A nanobody against a DUF1257 domain-containing protein from Lactobacillaceae

Target sequence: MTTIASYEEIKKNYNQLVSEKYQLPDILKNDGQILVLDSDPIKITMDLQNGQVQSIQIHSSKDGDHAWDEVFEGFEQGMGWSSMNFYNAYRSAVTEHQTTVGKAHGIQAIHESPTANDLTVTISRI

Starting nanobody, numbered sequentially along the chain: EVQLVESGGGLVQPGGSLRLSCAASGFTFSSYSMSWVRQAPGKGLEWVSYIFRKGGITNYADSVKGRFTISRDNSKNTLYLQMNSLRAEDTASYYCARAKGGGYGADVWGQGTLVTVSS

Structure prediction before any mutation:
Amino acid sequence: MTTIASYEEIKKNYNQLVSEKYQLPDILKNDGQILVLDSDPIKITMDLQNGQVQSIQIHSSKDGDHAWDEVFEGFEQGMGWSSMNFYNAYRSAVTEHQTTVGKAHGIQAIHESPTANDLTVTISRI
Amino acid sequence: EVQLVESGGGLVQPGGSLRLSCAASGFTFSSYSMSWVRQAPGKGLEWVSYIFRKGGITNYADSVKGRFTISRDNSKNTLYLQMNSLRAEDTASYYCARAKGGGYGADVWGQGTLVTVSS
Repeated sequence: MTTIASYEEIKKNYNQLVSEKYQLPDILKNDGQILVLDSDPIKITMDLQNGQVQSIQIHSSKDGDHAWDEVFEGFEQGMGWSSMNFYNAYRSAVTEHQTTVGKAHGIQAIHESPTANDLTVTISRI
Repeated sequence: EVQLVESGGGLVQPGGSLRLSCAASGFTFSSYSMSWVRQAPGKGLEWVSYIFRKGGITNYADSVKGRFTISRDNSKNTLYLQMNSLRAEDTASYYCARAKGGGYGADVWGQGTLVTVSS
């Protein structure tokens, strides 16, 4: 499994771009699936191995809410992942309610929106 | 009511400069990233530039890079586009847009301001 980056690198780059409500915390665990943010309407779960993030899962319970834009933009700009491919995949998922995949910058983002107000995006390195 | 109102367009000769402004109201301007988008006569929409909600991060289309500068003043709820070294191909209606999807989309638009670059 290919590592995205260390948790500390992701936290440093992302936290300087988002409001305190959506910032990633200091964590003590460095292995396994960790719920790192639960701040309505956003939840973020990361899969870690020895402090290295293998995947990032972002869930939103509210379509069109600004929280989604803030959080996803924080990752895109903080990690240098910005691409129209991710926006196109997002738009298709939330309008057509089918699984879509965006790829750019060595990153894959799988978008799943089975119903309105239920979006999960899973980010991994390709 | 969310509004974006552009101003500063006009007729300018090639090589000239214009500064566009966009006054925002009805929402917390400092919480939103913003874009400029343009539409040349008979053509589709073309993204021009993006600026992050806190400033400091900007992106430009290749066609305008080095000639245009996006900026914002969050204390005045105003977005700017400084356009230098204007060319005939820059003739378009310029729209201020509240950015979505990291700048690749928009959910609120202004009415536009016309820039004509002509001898």

All structures and effects described here come from computational predictions of the binding interface, not from measurements.

Step 1. G102R, in the nanobody's CDR3, gives a predicted loss against the starting design, which serves as the first reference. The glycine lies close to the target's E73, E76, Q77 and S82. Arginine could in principle pair with the glutamates, but the variant has no reliable pose, perhaps because so long a side chain lacks room.

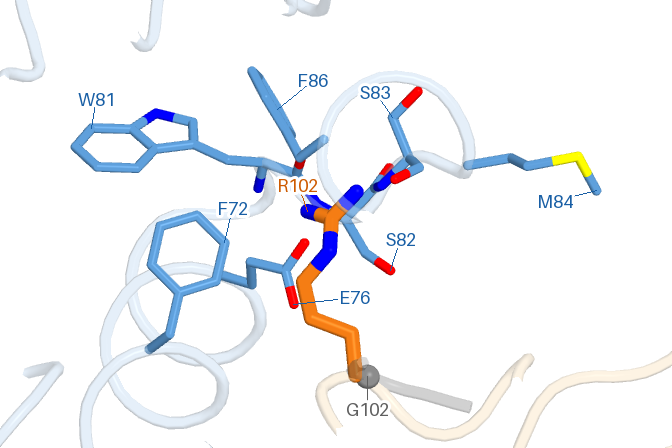
G102R laid onto the reference pose near target F72, E76 and S82, with the old residue in gray, the new one in orange and the target in blue. In every panel, a dashed line is a polar contact in that particular model; some don't hold up in repeat predictions, and the text doesn't count them.

Step 2. Together, S33R in CDR1 and R53K and I57T in CDR2 are predicted to weaken binding. In the reference, S33 hydrogen-bonds to target E73, and I57 rests against target L17 and Q77. R53 forms salt bridges with target E70 and E73 and a hydrogen bond to the L17 backbone. Lysine keeps the charge but offers fewer hydrogen-bond donors, though with no dependable pose the three effects cannot be separated.

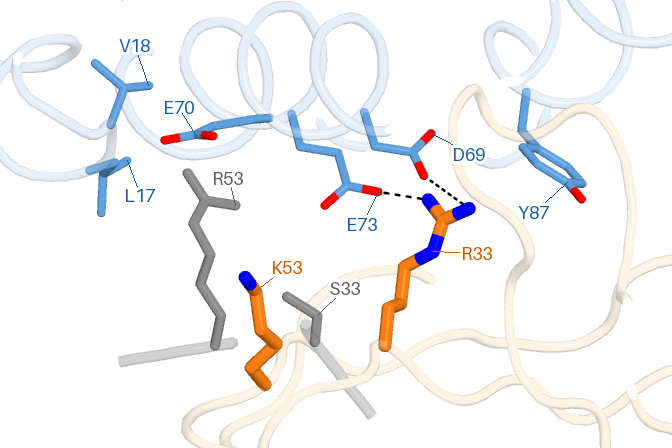
R53K and S33R with target L17, D69, E70 and E73.

Step 3. A predicted loss follows from G105M in CDR3. The glycine only grazes target Y87. Methionine might be expected to pack against that ring, yet the complex becomes uncertain, suggesting that the loop needs glycine's small size or flexibility here.

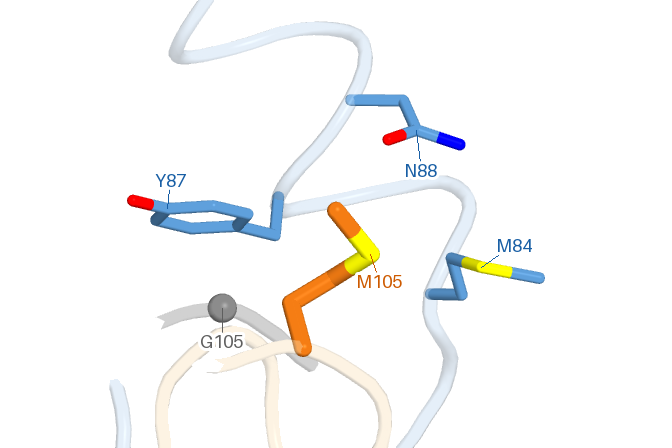
G105M with target M84, Y87 and N88.

Step 4. Combining Y32F, Y50A and R53E is predicted to weaken binding. Y32 in CDR1 leans on target H66, and Y50 in CDR2 hydrogen-bonds to target E73. Alanine cannot make that bond, and glutamate at 53 would face the target's acidic E70 and E73. Repulsion is a plausible contributor, but no clear pose emerges to confirm it.

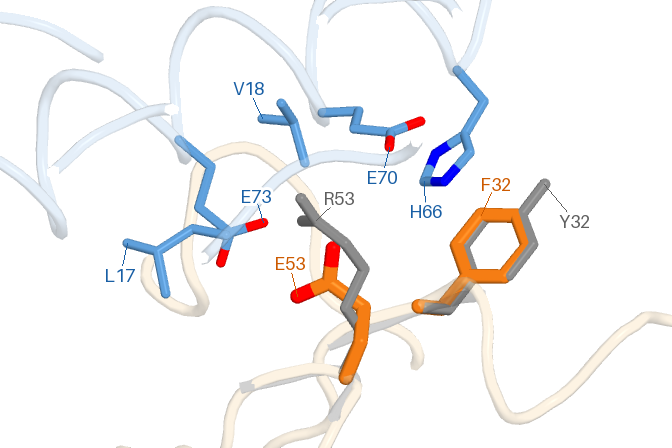
R53E and Y32F laid onto the reference pose, with target H66, E70 and E73.

Step 5. Y32D, R53S and K100V also bring a predicted loss, with no settled pose. They remove the ring that meets target H66 and two positive charges: R53, and K100 in CDR3, which pairs with target D69. Giving up both charges while adding an acid probably suits this acidic surface poorly.

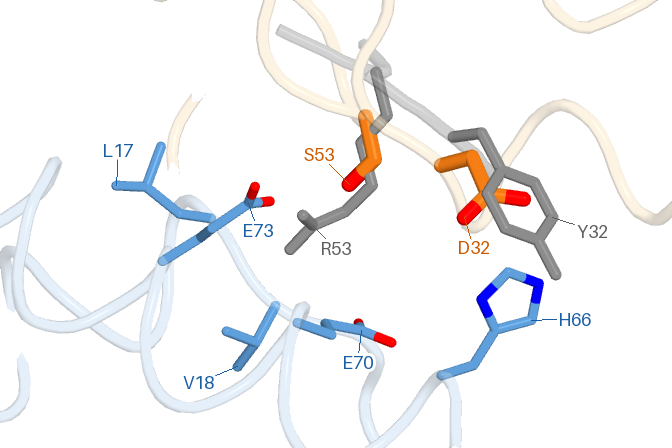
R53S and Y32D with target L17, H66, E70 and E73.

Step 6. F52L in CDR2 leaves predicted binding essentially unchanged, and the reference stays. Phenylalanine packs against target L17 and E73, whereas leucine reaches only L17. The binder's S31 also loses its backbone hydrogen bond to target H66, and R53 its bond to the L17 backbone. The contacts do not explain why these losses cost so little.

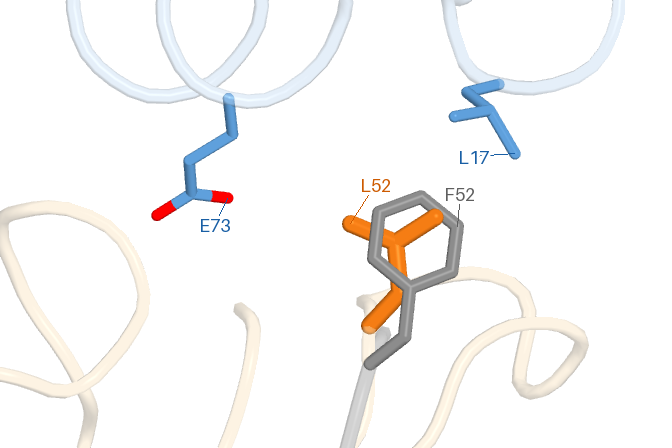
F52L with target L17 and E73.

Step 7. Y104I in CDR3 gives a predicted gain and becomes the reference. Tyrosine lies against target S83, M84 and Y87, while the shorter, branched isoleucine meets E76, S82, S83 and M84 in a shifted pose. The binder's W47 now reaches target S82, and its Y50 packs on target L17 and Q77. This new packing may outweigh what is lost: the contacts of binder S31 and Y32 with target H66, and of binder F52 with target E73.

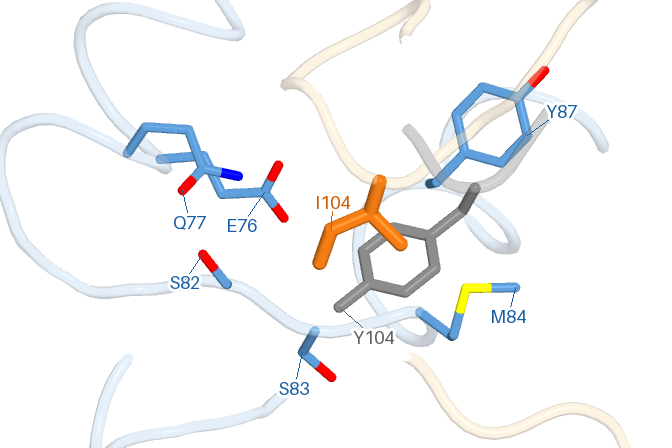
Y104I with target E76, S82, S83, M84 and Y87.

Step 8. G105V is predicted to weaken binding sharply. The glycine still only brushes target Y87, and valine, like methionine before it, leaves no reliable pose. The two results suggest that this point in the loop has little tolerance for bulk.

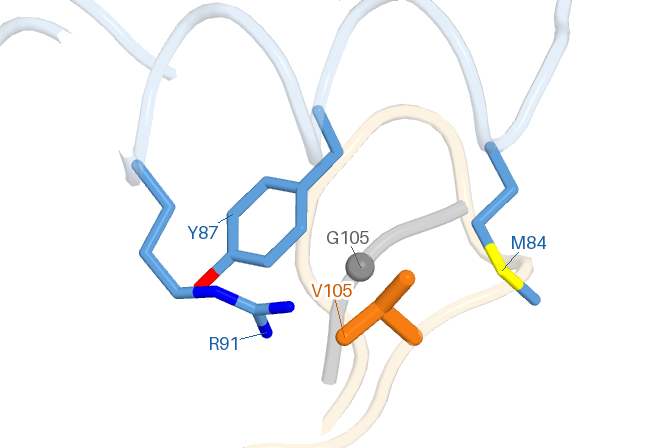
G105V with target M84, Y87 and R91.

Step 9. The combination of S31D, K100S and G103Q produces a large predicted loss. In this reference S31 has no consistent target contact, K100 forms its salt bridge with target D69, and G103 sits lightly against target E76 and Q77. The variant is more negative overall, but its pose is unresolved and no single mutation can be blamed.

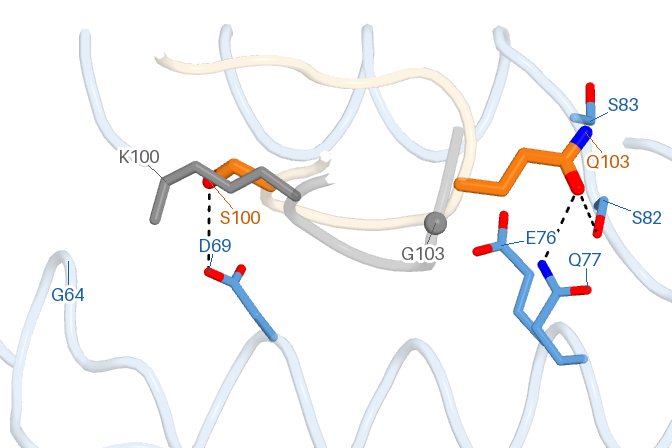
G103Q and K100S with target D69, E76, Q77 and S82.

Step 10. N59S, G103E and I104S together are predicted to weaken binding greatly, and the placement is uncertain. N59 in CDR2 hydrogen-bonds to both the side chain and the backbone of target Q77, which serine may be too short to reach. Glutamate at 103 would sit near target E76, and serine at 104 offers little hydrophobic surface to target M84. Any of these could contribute.

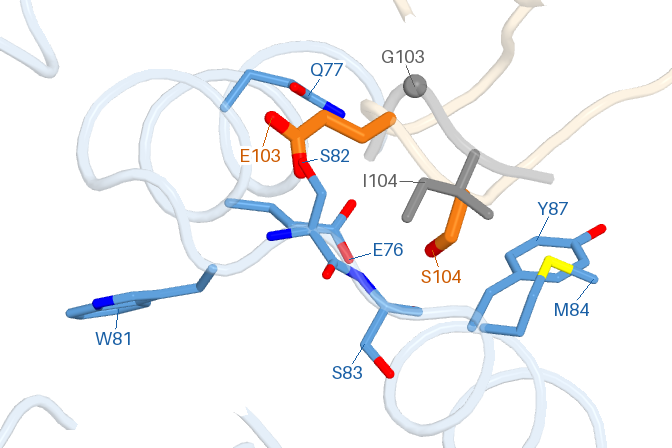
I104S and G103E laid onto the reference pose, with target E76, Q77, S82 and M84.

Step 11. S33D alone causes a large predicted loss. The serine hydroxyl hydrogen-bonds to target E73, whereas aspartate would set one carboxylate against another. No trustworthy pose remains, so repulsion is an inference, though one that fits the chemistry well.

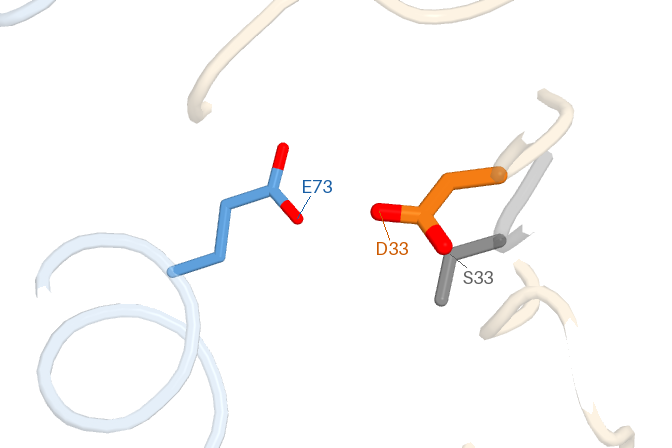
S33D with target E73.

Step 12. Another large predicted loss comes with S33T, I57L and G101P. The first two are conservative changes, at the bond to target E73 and at the packing on target Q16 and L17. G101 in CDR3 skims target D69, F72, E76 and Y87, and proline would stiffen the loop there and remove a backbone NH. Without a firm pose, the cause stays open.

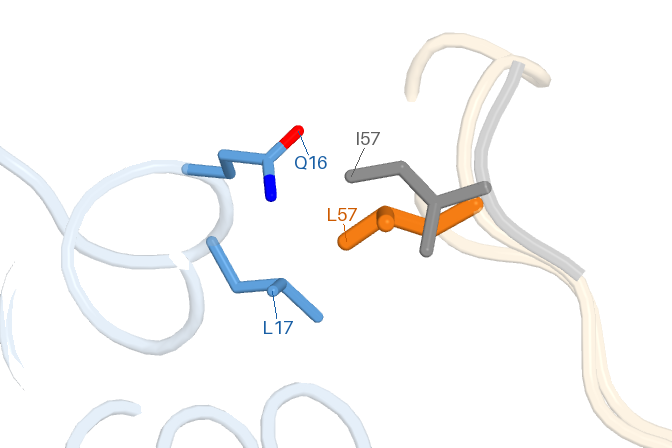
I57L laid onto the reference pose, with target Q16 and L17.

Step 13. Y50L, N59E and G102T are predicted to weaken binding substantially, leaving the complex ill defined. Y50 packs on target L17, E73 and Q77 and hydrogen-bonds to E73, which leucine cannot do. N59 and the G102 backbone both bond to target Q77, so the three mutations may disturb the same small network.

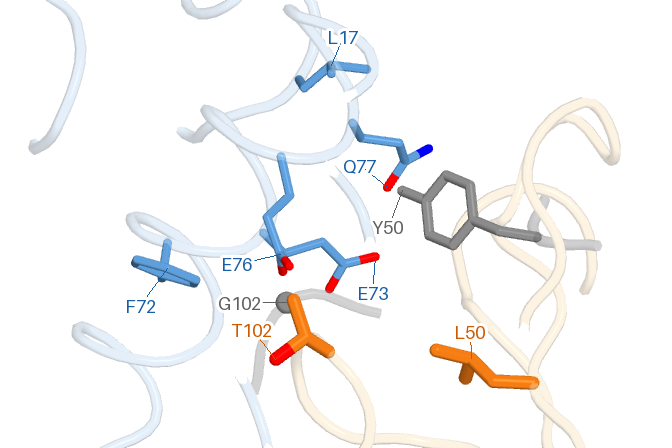
G102T and Y50L with target L17, E73, E76 and Q77.

Step 14. On its own, Y50N gives a large predicted loss and no reliable pose. Asparagine can donate hydrogen bonds but is much shorter than tyrosine. The position probably needs both the ring, for packing near target L17 and Q77, and the reach of the hydroxyl to target E73.

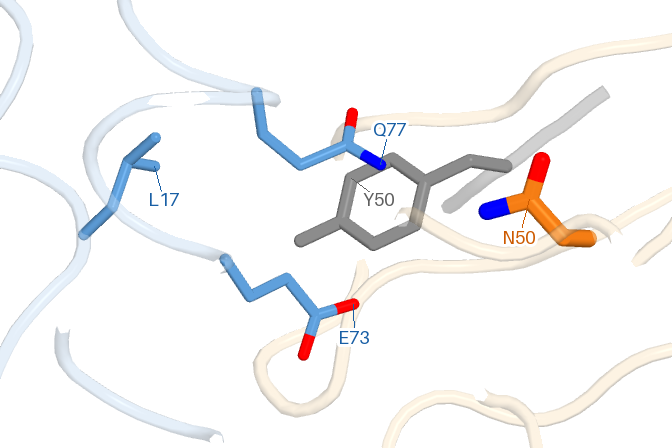
Y50N with target L17, E73 and Q77.

Step 15. K100S, G103Q and I104F together yield a large predicted gain, and all three pass into the new reference. S100 replaces the salt bridge to target D69 with a hydrogen bond. Q103 packs on target E76 and S82, and hydrogen-bonds to Q77 and, through a backbone bond, to E76. F104 gives up target E76 but adds Y87 to S82, S83 and M84. The pose shifts, restoring the contacts of binder S31 and Y32 with target H66 and of binder F52 with target E73. The binder's W47, Y50 and I57 lose target S82, L17 and Q16, respectively. K100S and G103Q also appear in step 9, so their effect seems to depend on having phenylalanine at 104, avoiding aspartate at 31, or both.

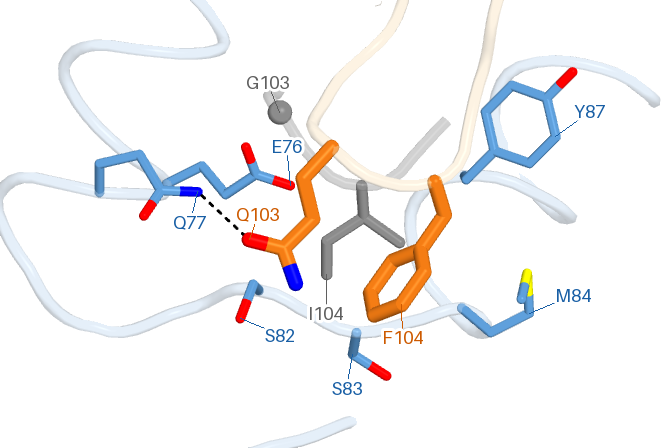
I104F and G103Q with target E76, Q77, S82, S83, M84 and Y87.

Step 16. Y32Q, N59S and G105R are predicted to weaken binding markedly, with no dependable pose. They alter the packing on target H66, the hydrogen bond to target Q77 and the glycine beside target Y87. The result agrees with the earlier losses at 105, although the other two mutations may share responsibility.

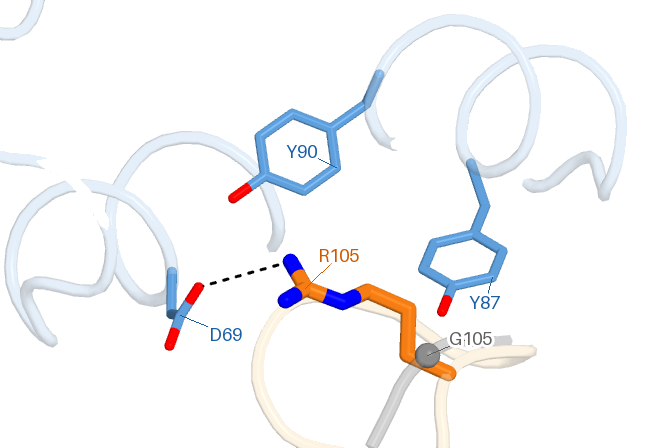
G105R with target D69, Y87 and Y90.

Step 17. G101A is predicted to strengthen binding and is kept. Alanine retains the glycine's backbone hydrogen bond to target D69 and adds packing against target Y87 and Y90. Its methyl group probably fills a small space beside those rings, outweighing the lost packing of binder R53 on target E70 and binder I57 on target Q77.

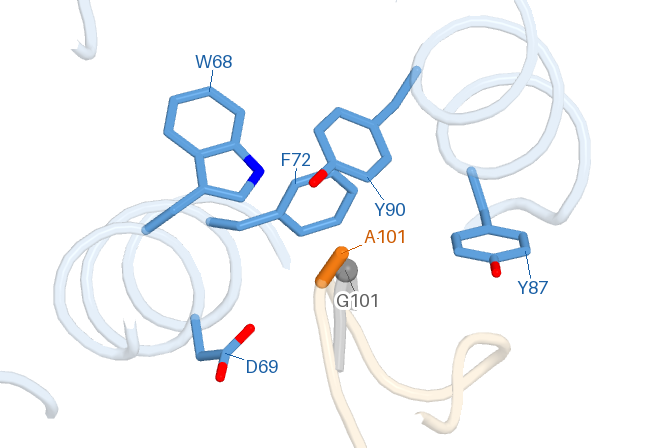
G101A with target W68, D69, F72, Y87 and Y90.

The best design carries K100S, G101A, G103Q and Y104F relative to the start, all in CDR3. It shows a large predicted gain over the starting nanobody, and its interface is modelled with confidence.

Final sequence: EVQLVESGGGLVQPGGSLRLSCAASGFTFSSYSMSWVRQAPGKGLEWVSYIFRKGGITNYADSVKGRFTISRDNSKNTLYLQMNSLRAEDTASYYCARASAGQFGADVWGQGTLVTVSS

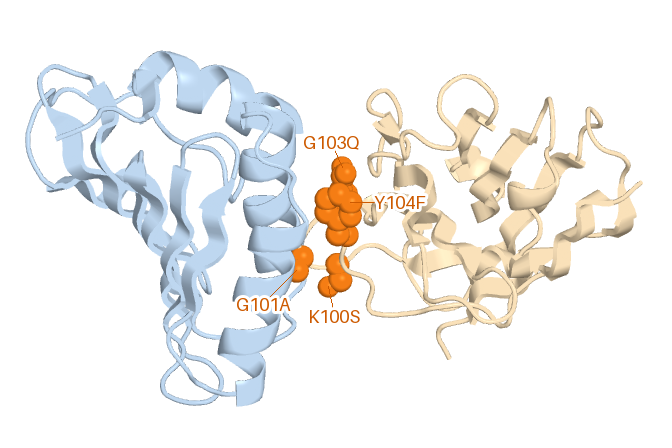
The final complex, with the target in pale blue, the nanobody in pale orange and the side chains that differ from the start as orange spheres.

The predictions favor a binder that offers hydrogen-bond donors to the target's acidic helix and hydrophobic side chains to the neighboring patch of M84, Y87 and Y90. On the helix, binder S33 and Y50 bond to target E73, R53 pairs with E70, S100 and the A101 backbone engage D69, and N59 and Q103 bond to Q77. On the patch, the favored residues are a small alanine at 101 and phenylalanine at 104, the latter supported only in combination with S100 and Q103. At the edges, binder S31 and Y32 meet target H66, while F52 and I57 cover target L17, with leucine tolerated at 52 in the starting design.

The predictions disfavor an acid at binder position 33, a short replacement for Y50, and bulky side chains in place of G102 or G105. Acids elsewhere on the binding face also accompany losses, though only in combination with other mutations.